# Designing a minibinder against bacterial hemoglobin

The target is bacterial hemoglobin from Colletotrichum.

Target sequence: MAAEAADASVAHDSHPSPASARHEIEAVSAEKMAIIHATAPLLKENAMTITMSFYHSMKDVYPELVAKFARQPRQLSTAILAYCQLLDDPPKLMRGVERIAQIHVDAEITPDLYRLVGAGFVEAVGKVLGDEATDEVLGAWDDAFRVLSDVLIAREKQIYAQAQVTKSVGEN

Starting binder sequence: SPDPKIMTEEERLEHIAFLEREIARLKAAGNPEDEDYIKFLEEVLEDAKANPGPQPLGPFFLYP

Co-folded model of the target and the binder:
């Protein structure tokens, strides 16, 4: 009764704060991080195949991306593998995030592209690894990439905001 | 400021070798479902062969 009344009170909050939910970047659970670390060698062993499967899946949706980068066999999957494994080491993660975020801002990478890349990456892992890509494994990498993307998007927004302040000061 | 990464000639040749092995493997397996993917890999292979020498890597998701 007390637990149900407390749950009913929370359930009766008819307007949860969407901004509060959107501003929280949930960490990847320790269980999922263990899966990430345990399966990263298998994904690394297949990184070039995963990357080609990813670019194949994107060729109609984003042909300019594919035309520019399909001859760069390691960079996408290898970067995803490396940075997802750092989600449990924030100082090391943020040093890499700083470099990537600046490059993405200079190249005008958008938040929508992160969503496309995440979906395409997880799908490619599933296709290439077959039975070894269980729902548990795919879910862990999906969560890891989503968190990594949120961290990068947040830092990129800060860089954009700083650039606007610098331009306003310099022009005035 | 970190230097932009350059795809080396060695990396290009490794990618060419990978594409050739993967295409051969898929053709040997003979699955009709792979035909479009094989065609895609052959196009990437031709592009990799046509673009020799060191090339700048794309800005998207650079390796740390």
């Amino acid at each position: 009764m007390a637990a149900e009344a407390a749950d009913a009170s929370v359930a009766h909050d008819s307007h949860p704060s969407p901004a509060s939910a959107r501003h929280e970047i949930e960490a990847v659970s320790a269980e999922k991080m263990a899966i990430i670390h345990a399966t990263a060698p298998l994904l690394k062993e297949n990184a070039m195949t995963i990357t080609m499967s990813f670019y194949h899946s994107m060729k109609d949706v984003y042909p300019e991306l594919v035309a520019k980068f399909a001859r760069q066999p390691r960079q996408l999957s290898t970067a995803i593998l490396a940075y997802c494994q750092l989600l449990d080491d924030p100082p090391k993660l943020m040093r890499g995030v700083e470099r990537i975020a600046q490059i993405h801002v200079d190249a005008e990478i958008t938040p929508d592209l992160y969503r496309l890349v995440g979906a395409g990456f997880v799908e490619a892992v599933g296709k290439v690894l077959g039975d070894e890509a269980t729902d548990e494994v795919l879910g862990a990498w999906d969560d890891a990439f989503r968190v990594l993307s949120d961290v990068l998007i947040a830092r990129e927004k800060q860089i954009y905001a700083q650039a606007q302040v610098t331009k306003s000061v310099g022009e005035n | 400021s970190p230097d932009p990464k350059i795809m080396t000639e060695e990396e290009r040749l490794e990618h060419i070798a990978f594409l050739e092995r993967e295409i051969a493997r898929l053709k040997a397996a003979g699955n009709p479902e792979d035909e479009d993917y094989i065609k895609f890999l052959e196009e990437v292979l031709e592009d990799a062969k046509a673009n020799p020498g060191p090339q700048p890597l794309g800005p998207f998701f650079l390796y740390p």

All structures and changes in binding described here are computer predictions, not laboratory measurements.

## Round 1

What does Lys5Phe/Tyr37Thr/Gly58Pro do to the binder? Lys5 has no steady partner, Tyr37 in helix 2 rests against target Met52 and His56, and loop residue Gly58 forms a backbone hydrogen bond to target Gln72.

Result: The variant is predicted to bind far worse than the starting design and cannot be placed reliably on the target. Threonine may cover too little surface, or proline may distort the loop backbone.

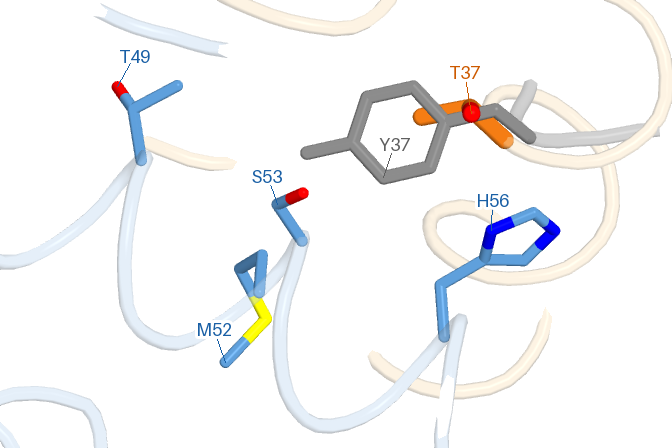
Tyr37Thr is overlaid on the earlier pose near target Met52 and His56, with the old side chain gray, the new one orange and target residues blue. Only one of the repeated predictions is pictured each time, with dashes for its possible hydrogen bonds; the text goes by what most predictions agree on, which may be fewer bonds.

## Round 2

How does the binder respond to Phe40Glu/Leu57Gln? Phe40 in helix 2 lies against target Tyr55, His56, Lys59 and Val66, while loop residue Leu57 meets target Gln72 and Gln75.

Result: The pair is predicted to be strongly deleterious, and no dependable complex emerges. Putting a charge where an aromatic ring was packed is a likely cause, though Leu57Gln may contribute.

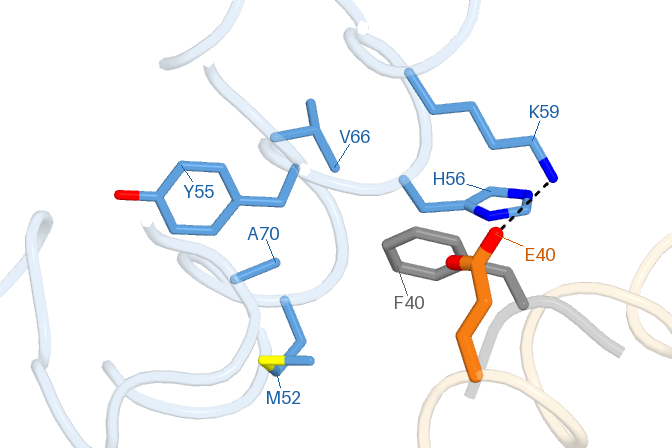
Phe40Glu is shown among target Tyr55, His56, Lys59 and Val66.

## Round 3

What follows from Glu22Val/Asp36Asn? Glu22 in binder helix 1 only grazes target Thr49. Asp36 in helix 2 hydrogen-bonds to target His56 and forms a salt bridge with target Lys59.

Result: These substitutions are expected to hurt greatly. The binding position becomes uncertain, so contacts cannot explain the loss. Valine is a poor helix former and asparagine removes a charge, but neither is tested alone.

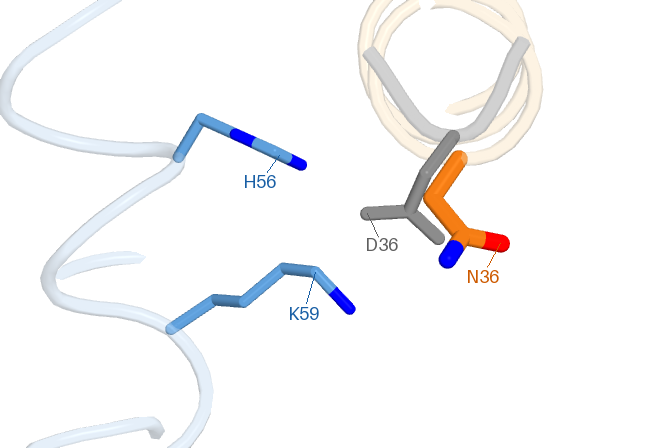
Asp36Asn appears beside target His56 and Lys59.

## Round 4

How does Glu14Lys/Glu22Met/Pro64Met fare? Glu14 in binder helix 1 forms a salt bridge with target Arg74, Glu22 brushes target Thr49, and the terminal Pro64 touches target Ala82 and Tyr83.

Result: This design is predicted to bind much worse. Binder Lys14 has no steady contact, while Met22 and Met64 meet target Thr49 and Tyr83, respectively. Binder Asn51 gains target Arg71, and binder Tyr37 loses target Met52. Repulsion between the new lysine and target Arg74 may be part of the cost.

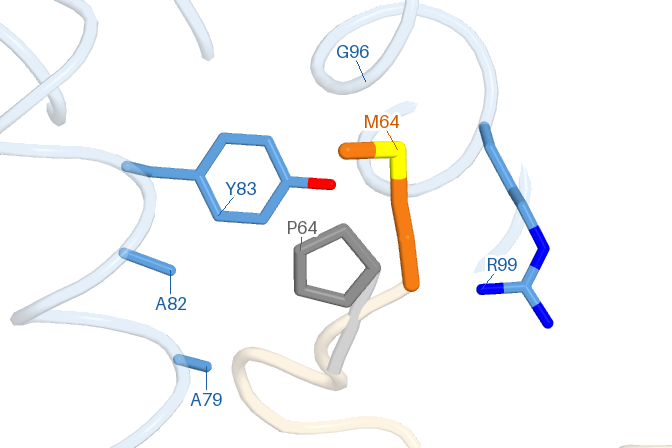
Pro64Met is drawn with target Ala79, Ala82, Tyr83 and Arg99.

## Round 5

What happens with Phe40Val/Leu41Val/Asp47Val, all in binder helix 2? Phe40 covers the patch around target Tyr55, Leu41 touches target Met52, and Asp47 forms a salt bridge with target Arg71.

Result: The set is predicted to be highly deleterious, leaving no trustworthy bound structure. Short, beta-branched valines probably fill the interface poorly and may also destabilize the helix.

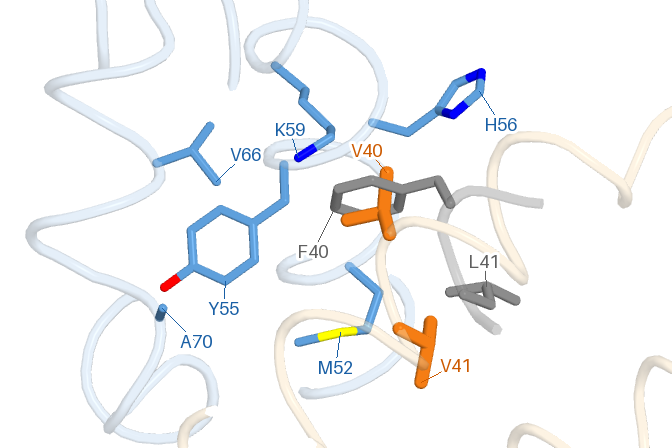
Phe40Val/Leu41Val is shown with target Met52, Tyr55, His56 and Val66.

## Round 6

What is the effect of Glu14Gln/Leu57Asn? Binder Glu14 pairs with target Arg74, and Leu57 leans on target Gln72 and Gln75.

Result: The change is predicted to be neutral, so the starting design stays. The salt bridge disappears and binder Asn57 only skims target Phe69 and Gln72, while binder His15 gains a hydrogen bond to the backbone of target Arg71. Neither original side chain seems essential.

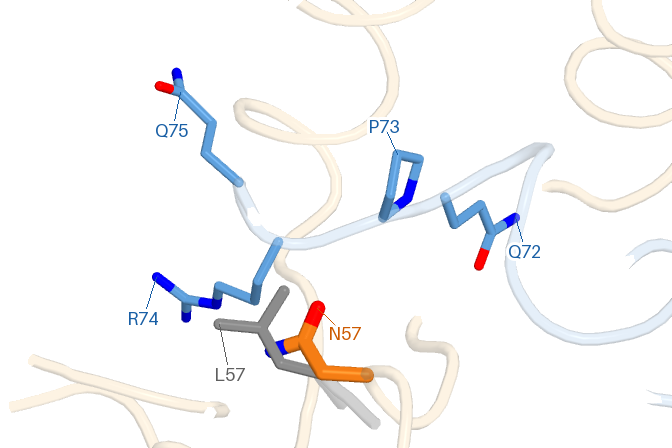
Leu57Asn appears near target Gln72, Pro73, Arg74 and Gln75.

## Round 7

What does Asp36Ser/Asn51His/Gly58Val do? Binder Asp36 engages target His56 and Lys59. In the binder's loop, Asn51 grazes target Arg71 and the Gly58 backbone hydrogen-bonds to target Gln72.

Result: The variant is predicted to bind better and becomes the best design so far. Binder Ser36 keeps the bond to target His56 without the salt bridge, and His51 settles against target Arg71. Binder Val58 retains the backbone bond and adds packing with target Lys68 and Phe69.

Elsewhere, binder Leu62 gains target His104, while binder Met7 and Pro56 lose target Gln72 and binder Pro59 loses target Phe69. The added packing plausibly outweighs these losses, though no single substitution can take the credit.

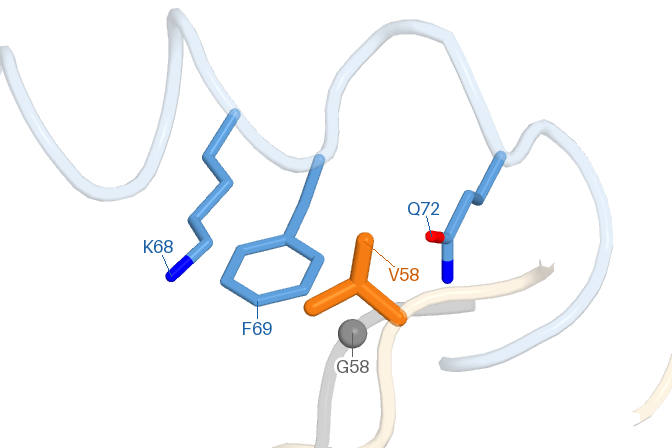
Gly58Val is drawn beside target Lys68, Phe69 and Gln72.

## Round 8

How does this design respond to Phe18Leu/Leu57Met/Leu62Arg? Phe18 in binder helix 1 covers target Met48 and Thr49, and Leu57 touches target Gln72. Leu62 in the binder's tail sits among target Ile80, His104 and Phe145, with a backbone hydrogen bond to the histidine.

Result: The combination is expected to hurt badly. Binder Met57 keeps its contact, but Leu18 shifts to target Arg74 and Arg62 hardly engages the target. Binder His15 loses target Met48 and Ala70. Arginine probably suits the largely hydrophobic pocket poorly, and losing the Phe18 ring may loosen helix 1.

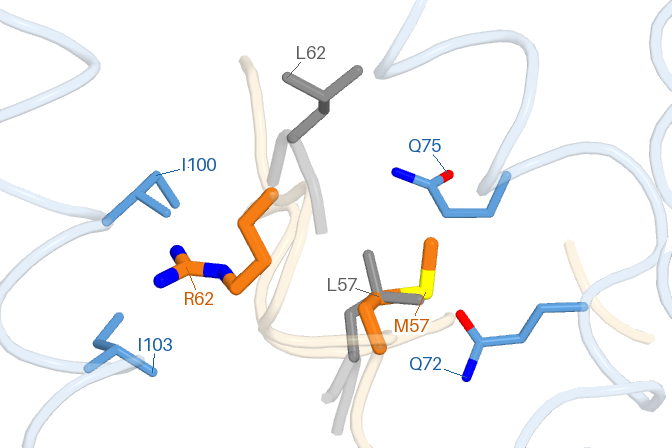
Leu62Arg/Leu57Met is shown near target Gln72, Gln75, Ile100 and Ile103, with the old binder overlaid on the new pose.

## Round 9

What comes of Pro2Asp/His51Gln/Pro64Asp? Neither binder proline has a steady partner in the best design so far, and His51 rests on target Arg71.

Result: The variant is predicted to bind about as well and is not kept. Binder Gln51 preserves the packing, and Asp64 forms a salt bridge with target Arg99. A charge pair at a mobile chain end may be worth little.

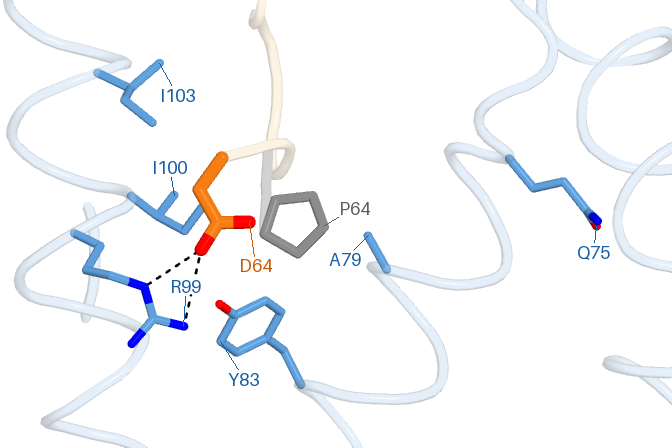
Pro64Asp appears with target Tyr83, Arg99, Ile100 and Ile103.

## Round 10

What does Ser36Asp/Asp47Glu change? In binder helix 2, Ser36 hydrogen-bonds to target His56 and Asp47 pairs with target Arg71.

Result: The pair is predicted to be neutral and is set aside. Binder Asp36 restores the salt bridge to target Lys59. Binder Glu47 scarcely reaches target Arg71, which gains contacts with binder Val44 and Gln55. The gains and losses may cancel, or both bridges may matter little.

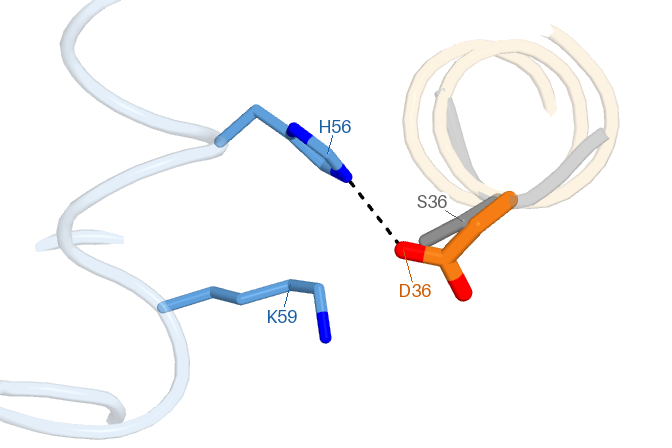
Ser36Asp is shown next to target His56 and Lys59.

## Round 11

How does Phe18Tyr/Phe40Leu fare? Binder Phe18 lies on target Met48 and Thr49, and Phe40 on target Tyr55, His56, Lys59 and Val66.

Result: It is predicted to bind far worse, with no reliable placement on the target. The added hydroxyl may be hard to bury, or leucine may fail to replace a broad, flat ring.

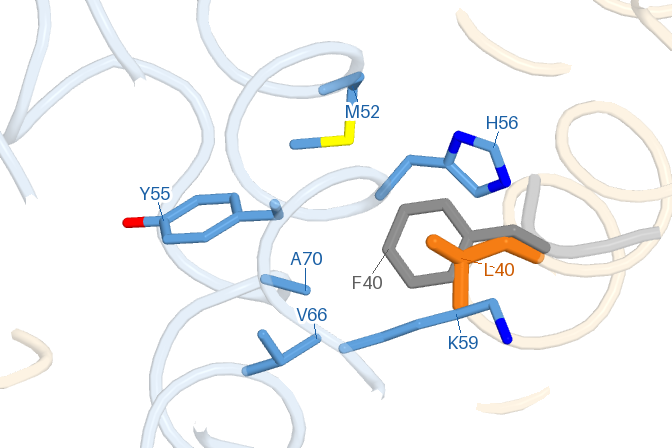
Phe40Leu is overlaid on the earlier pose among target Tyr55, His56, Lys59 and Val66.

## Round 12

What is the effect of Tyr37Phe/Phe60Gly? Binder Tyr37 contacts target Met52, Ser53 and His56, while loop residue Phe60 contacts target Leu65, Phe69 and Ile109.

Result: Together they are predicted to be beneficial, and both carry forward into the best design so far. Binder Phe37 keeps the old contacts and adds target Thr49, which also gains packing and a hydrogen bond from binder Glu22. Binder Gly60 makes only glancing contact, but neighboring Phe61 gains target Leu113. Removing the hydroxyl may let the helices seat more closely, and glycine may give the tail room to settle; the two effects are not separated.

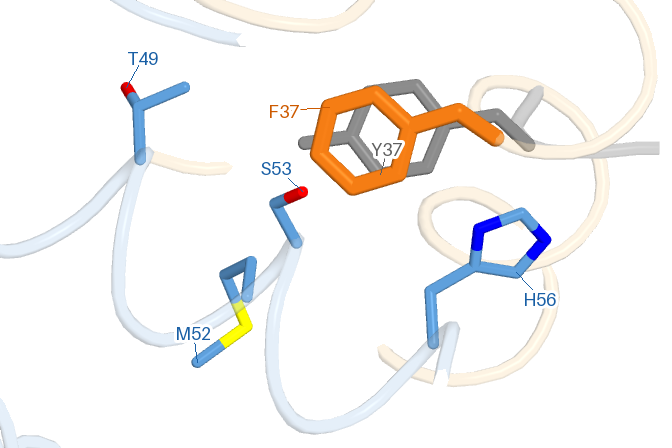
Tyr37Phe is drawn with target Thr49, Met52, Ser53 and His56.

## Round 13

What happens with Leu62Phe/Pro64Asn? Binder Leu62 now sits among target Leu76, Ile80, Ile100 and His104, and Pro64 touches target Arg99.

Result: The pair is expected to neither help nor hurt, and is not kept. Binder Phe62 retains the backbone bond to target His104 and meets target Leu76, Ala79, Tyr114, Phe145, Leu148 and Leu152, while binder Asn64 makes little contact. The pocket appears to accept either hydrophobic side chain.

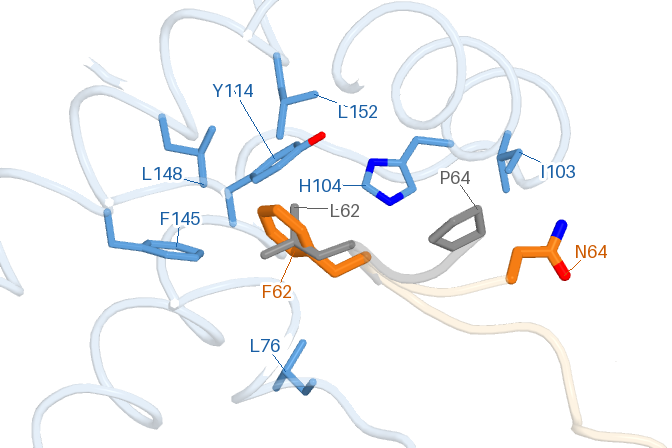
Leu62Phe/Pro64Asn appears with target Leu76, His104, Tyr114 and Phe145.

## Round 14

What follows from Phe18Tyr/Phe61Lys? Binder Phe18 covers target Met48, Thr49 and Met52. Binder Phe61 nestles among target His104, Ile109, Leu113, Tyr114, Val117 and Phe145.

Result: The substitutions are predicted to be severely deleterious, and the bound arrangement is uncertain. Burying lysine in this pocket is probably costly. However, Phe18Tyr also features in the large loss of round 11 and may share the blame.

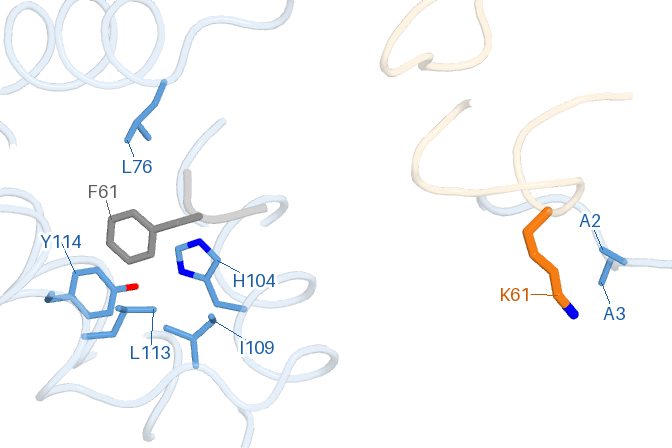
Phe61Lys is overlaid on the earlier pose near target His104, Ile109, Leu113 and Tyr114.

## Round 15

How does the binder's tail respond to Leu57Lys/Tyr63Phe? Leu57 rests on target Gln72, and Tyr63 brushes target Arg74.

Result: This variant is predicted to bind about the same, leaving the best design so far unchanged. Binder Lys57 loses most of its contact, while Phe63 lies against target Arg74, Gln75, Leu76 and Ala79. The changes may offset each other, or both positions may be tolerant.

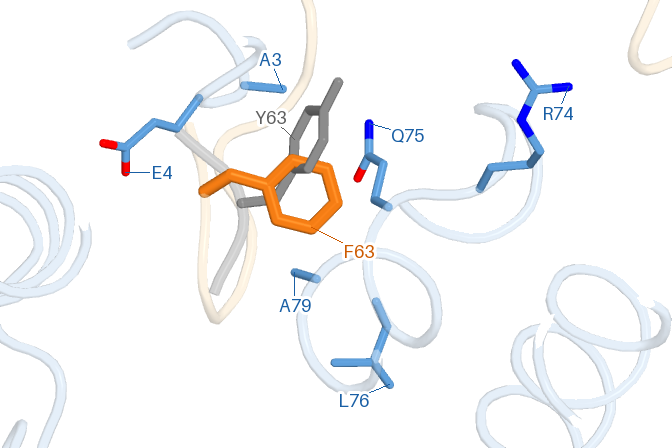
Tyr63Phe is shown beside target Arg74, Gln75, Leu76 and Ala79.

## Round 16

What does Met7Asp/His15Tyr do? Binder loop residue Met7 touches target Gln72 and Pro73. His15 in helix 1 lies along target Arg71, Gln72 and Pro73 and hydrogen-bonds to the backbone of target Ala70.

Result: The pair is expected to hurt considerably. Binder Tyr15 keeps that bond and meets target Met52 and Pro73, while Asp7 touches only target Pro73. Binder Asp34, Phe37 and Phe40 gain contacts, but Glu22 loses target Thr49 and Ser36 loses target His56. The bulkier tyrosine may shift both helices, although the aspartate could also matter.

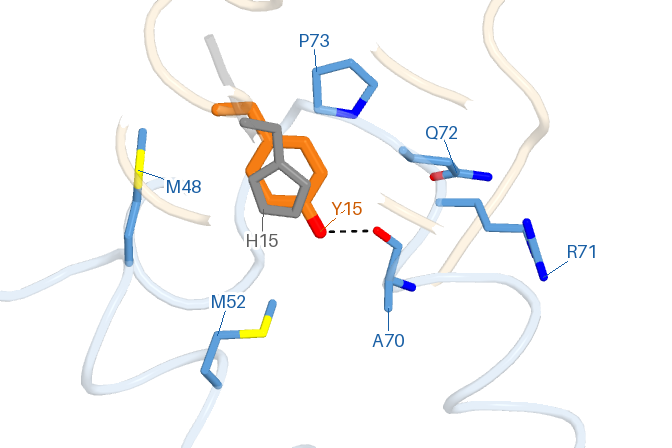
His15Tyr is drawn with target Met52, Ala70, Arg71, Gln72 and Pro73.

## Round 17

How does Phe18Leu/Leu41Phe/Phe61Tyr fare? Binder Phe18 covers target Met48, Thr49 and Met52, Leu41 shares that last methionine, and Phe61 fills the pocket around target Leu113.

Result: The design is predicted to bind worse and is not kept. Binder Leu18 holds only target Met48, as binder Phe41 spreads over the patch. Binder Tyr61 gains target Leu76 but loses target Ile109, Leu113 and Phe145. Helix 1 gains contacts with target Arg74 and Met48, yet its His15 loses target Ala70 and Arg71. A shifted helix and a hydroxyl in a nonpolar pocket are both plausible costs.

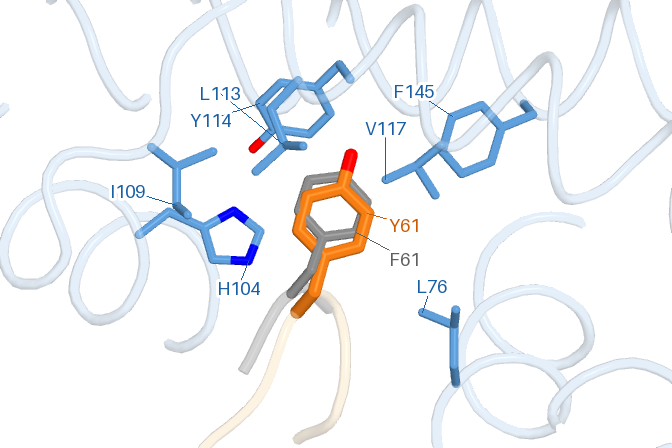
Phe61Tyr appears among target Leu76, His104, Tyr114, Val117 and Phe145.

## The overall design

The best design comes from round 12. It carries Asp36Ser/Tyr37Phe/Asn51His/Gly58Val/Phe60Gly and is predicted to bind far better than the start, with a confidently modelled interface.

Final binder sequence: SPDPKIMTEEERLEHIAFLEREIARLKAAGNPEDESFIKFLEEVLEDAKAHPGPQPLVPGFLYP

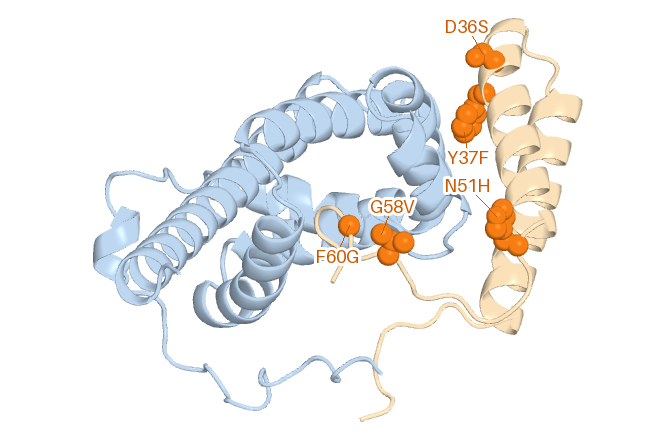
The whole final complex shows the target in pale blue, the binder in pale orange and side chains that differ from the start as orange spheres.

## What this target wants from a binder

On the binder's helices, the predictions favor phenylalanines at 18, 37 and 40, supported by Leu41, around target Met52. Binder His15 and Ser36 add hydrogen bonds to target Ala70 and His56, respectively.

In the binder's tail, they favor Val58 against target Phe69, glycine at 60, phenylalanine at 61, and leucine or phenylalanine at 62, the last two positions filling the hydrophobic pocket around target His104. Binder positions 57, 63 and 64 appear more tolerant, and added salt bridges bring no clear predicted gain.

The predictions disfavor charges at binder positions 40, 61 and 62, smaller side chains at 18, 37 and 40, tyrosine at 15, 18 and 61, and proline at 58. Because every substitution comes with others, each preference remains an inference.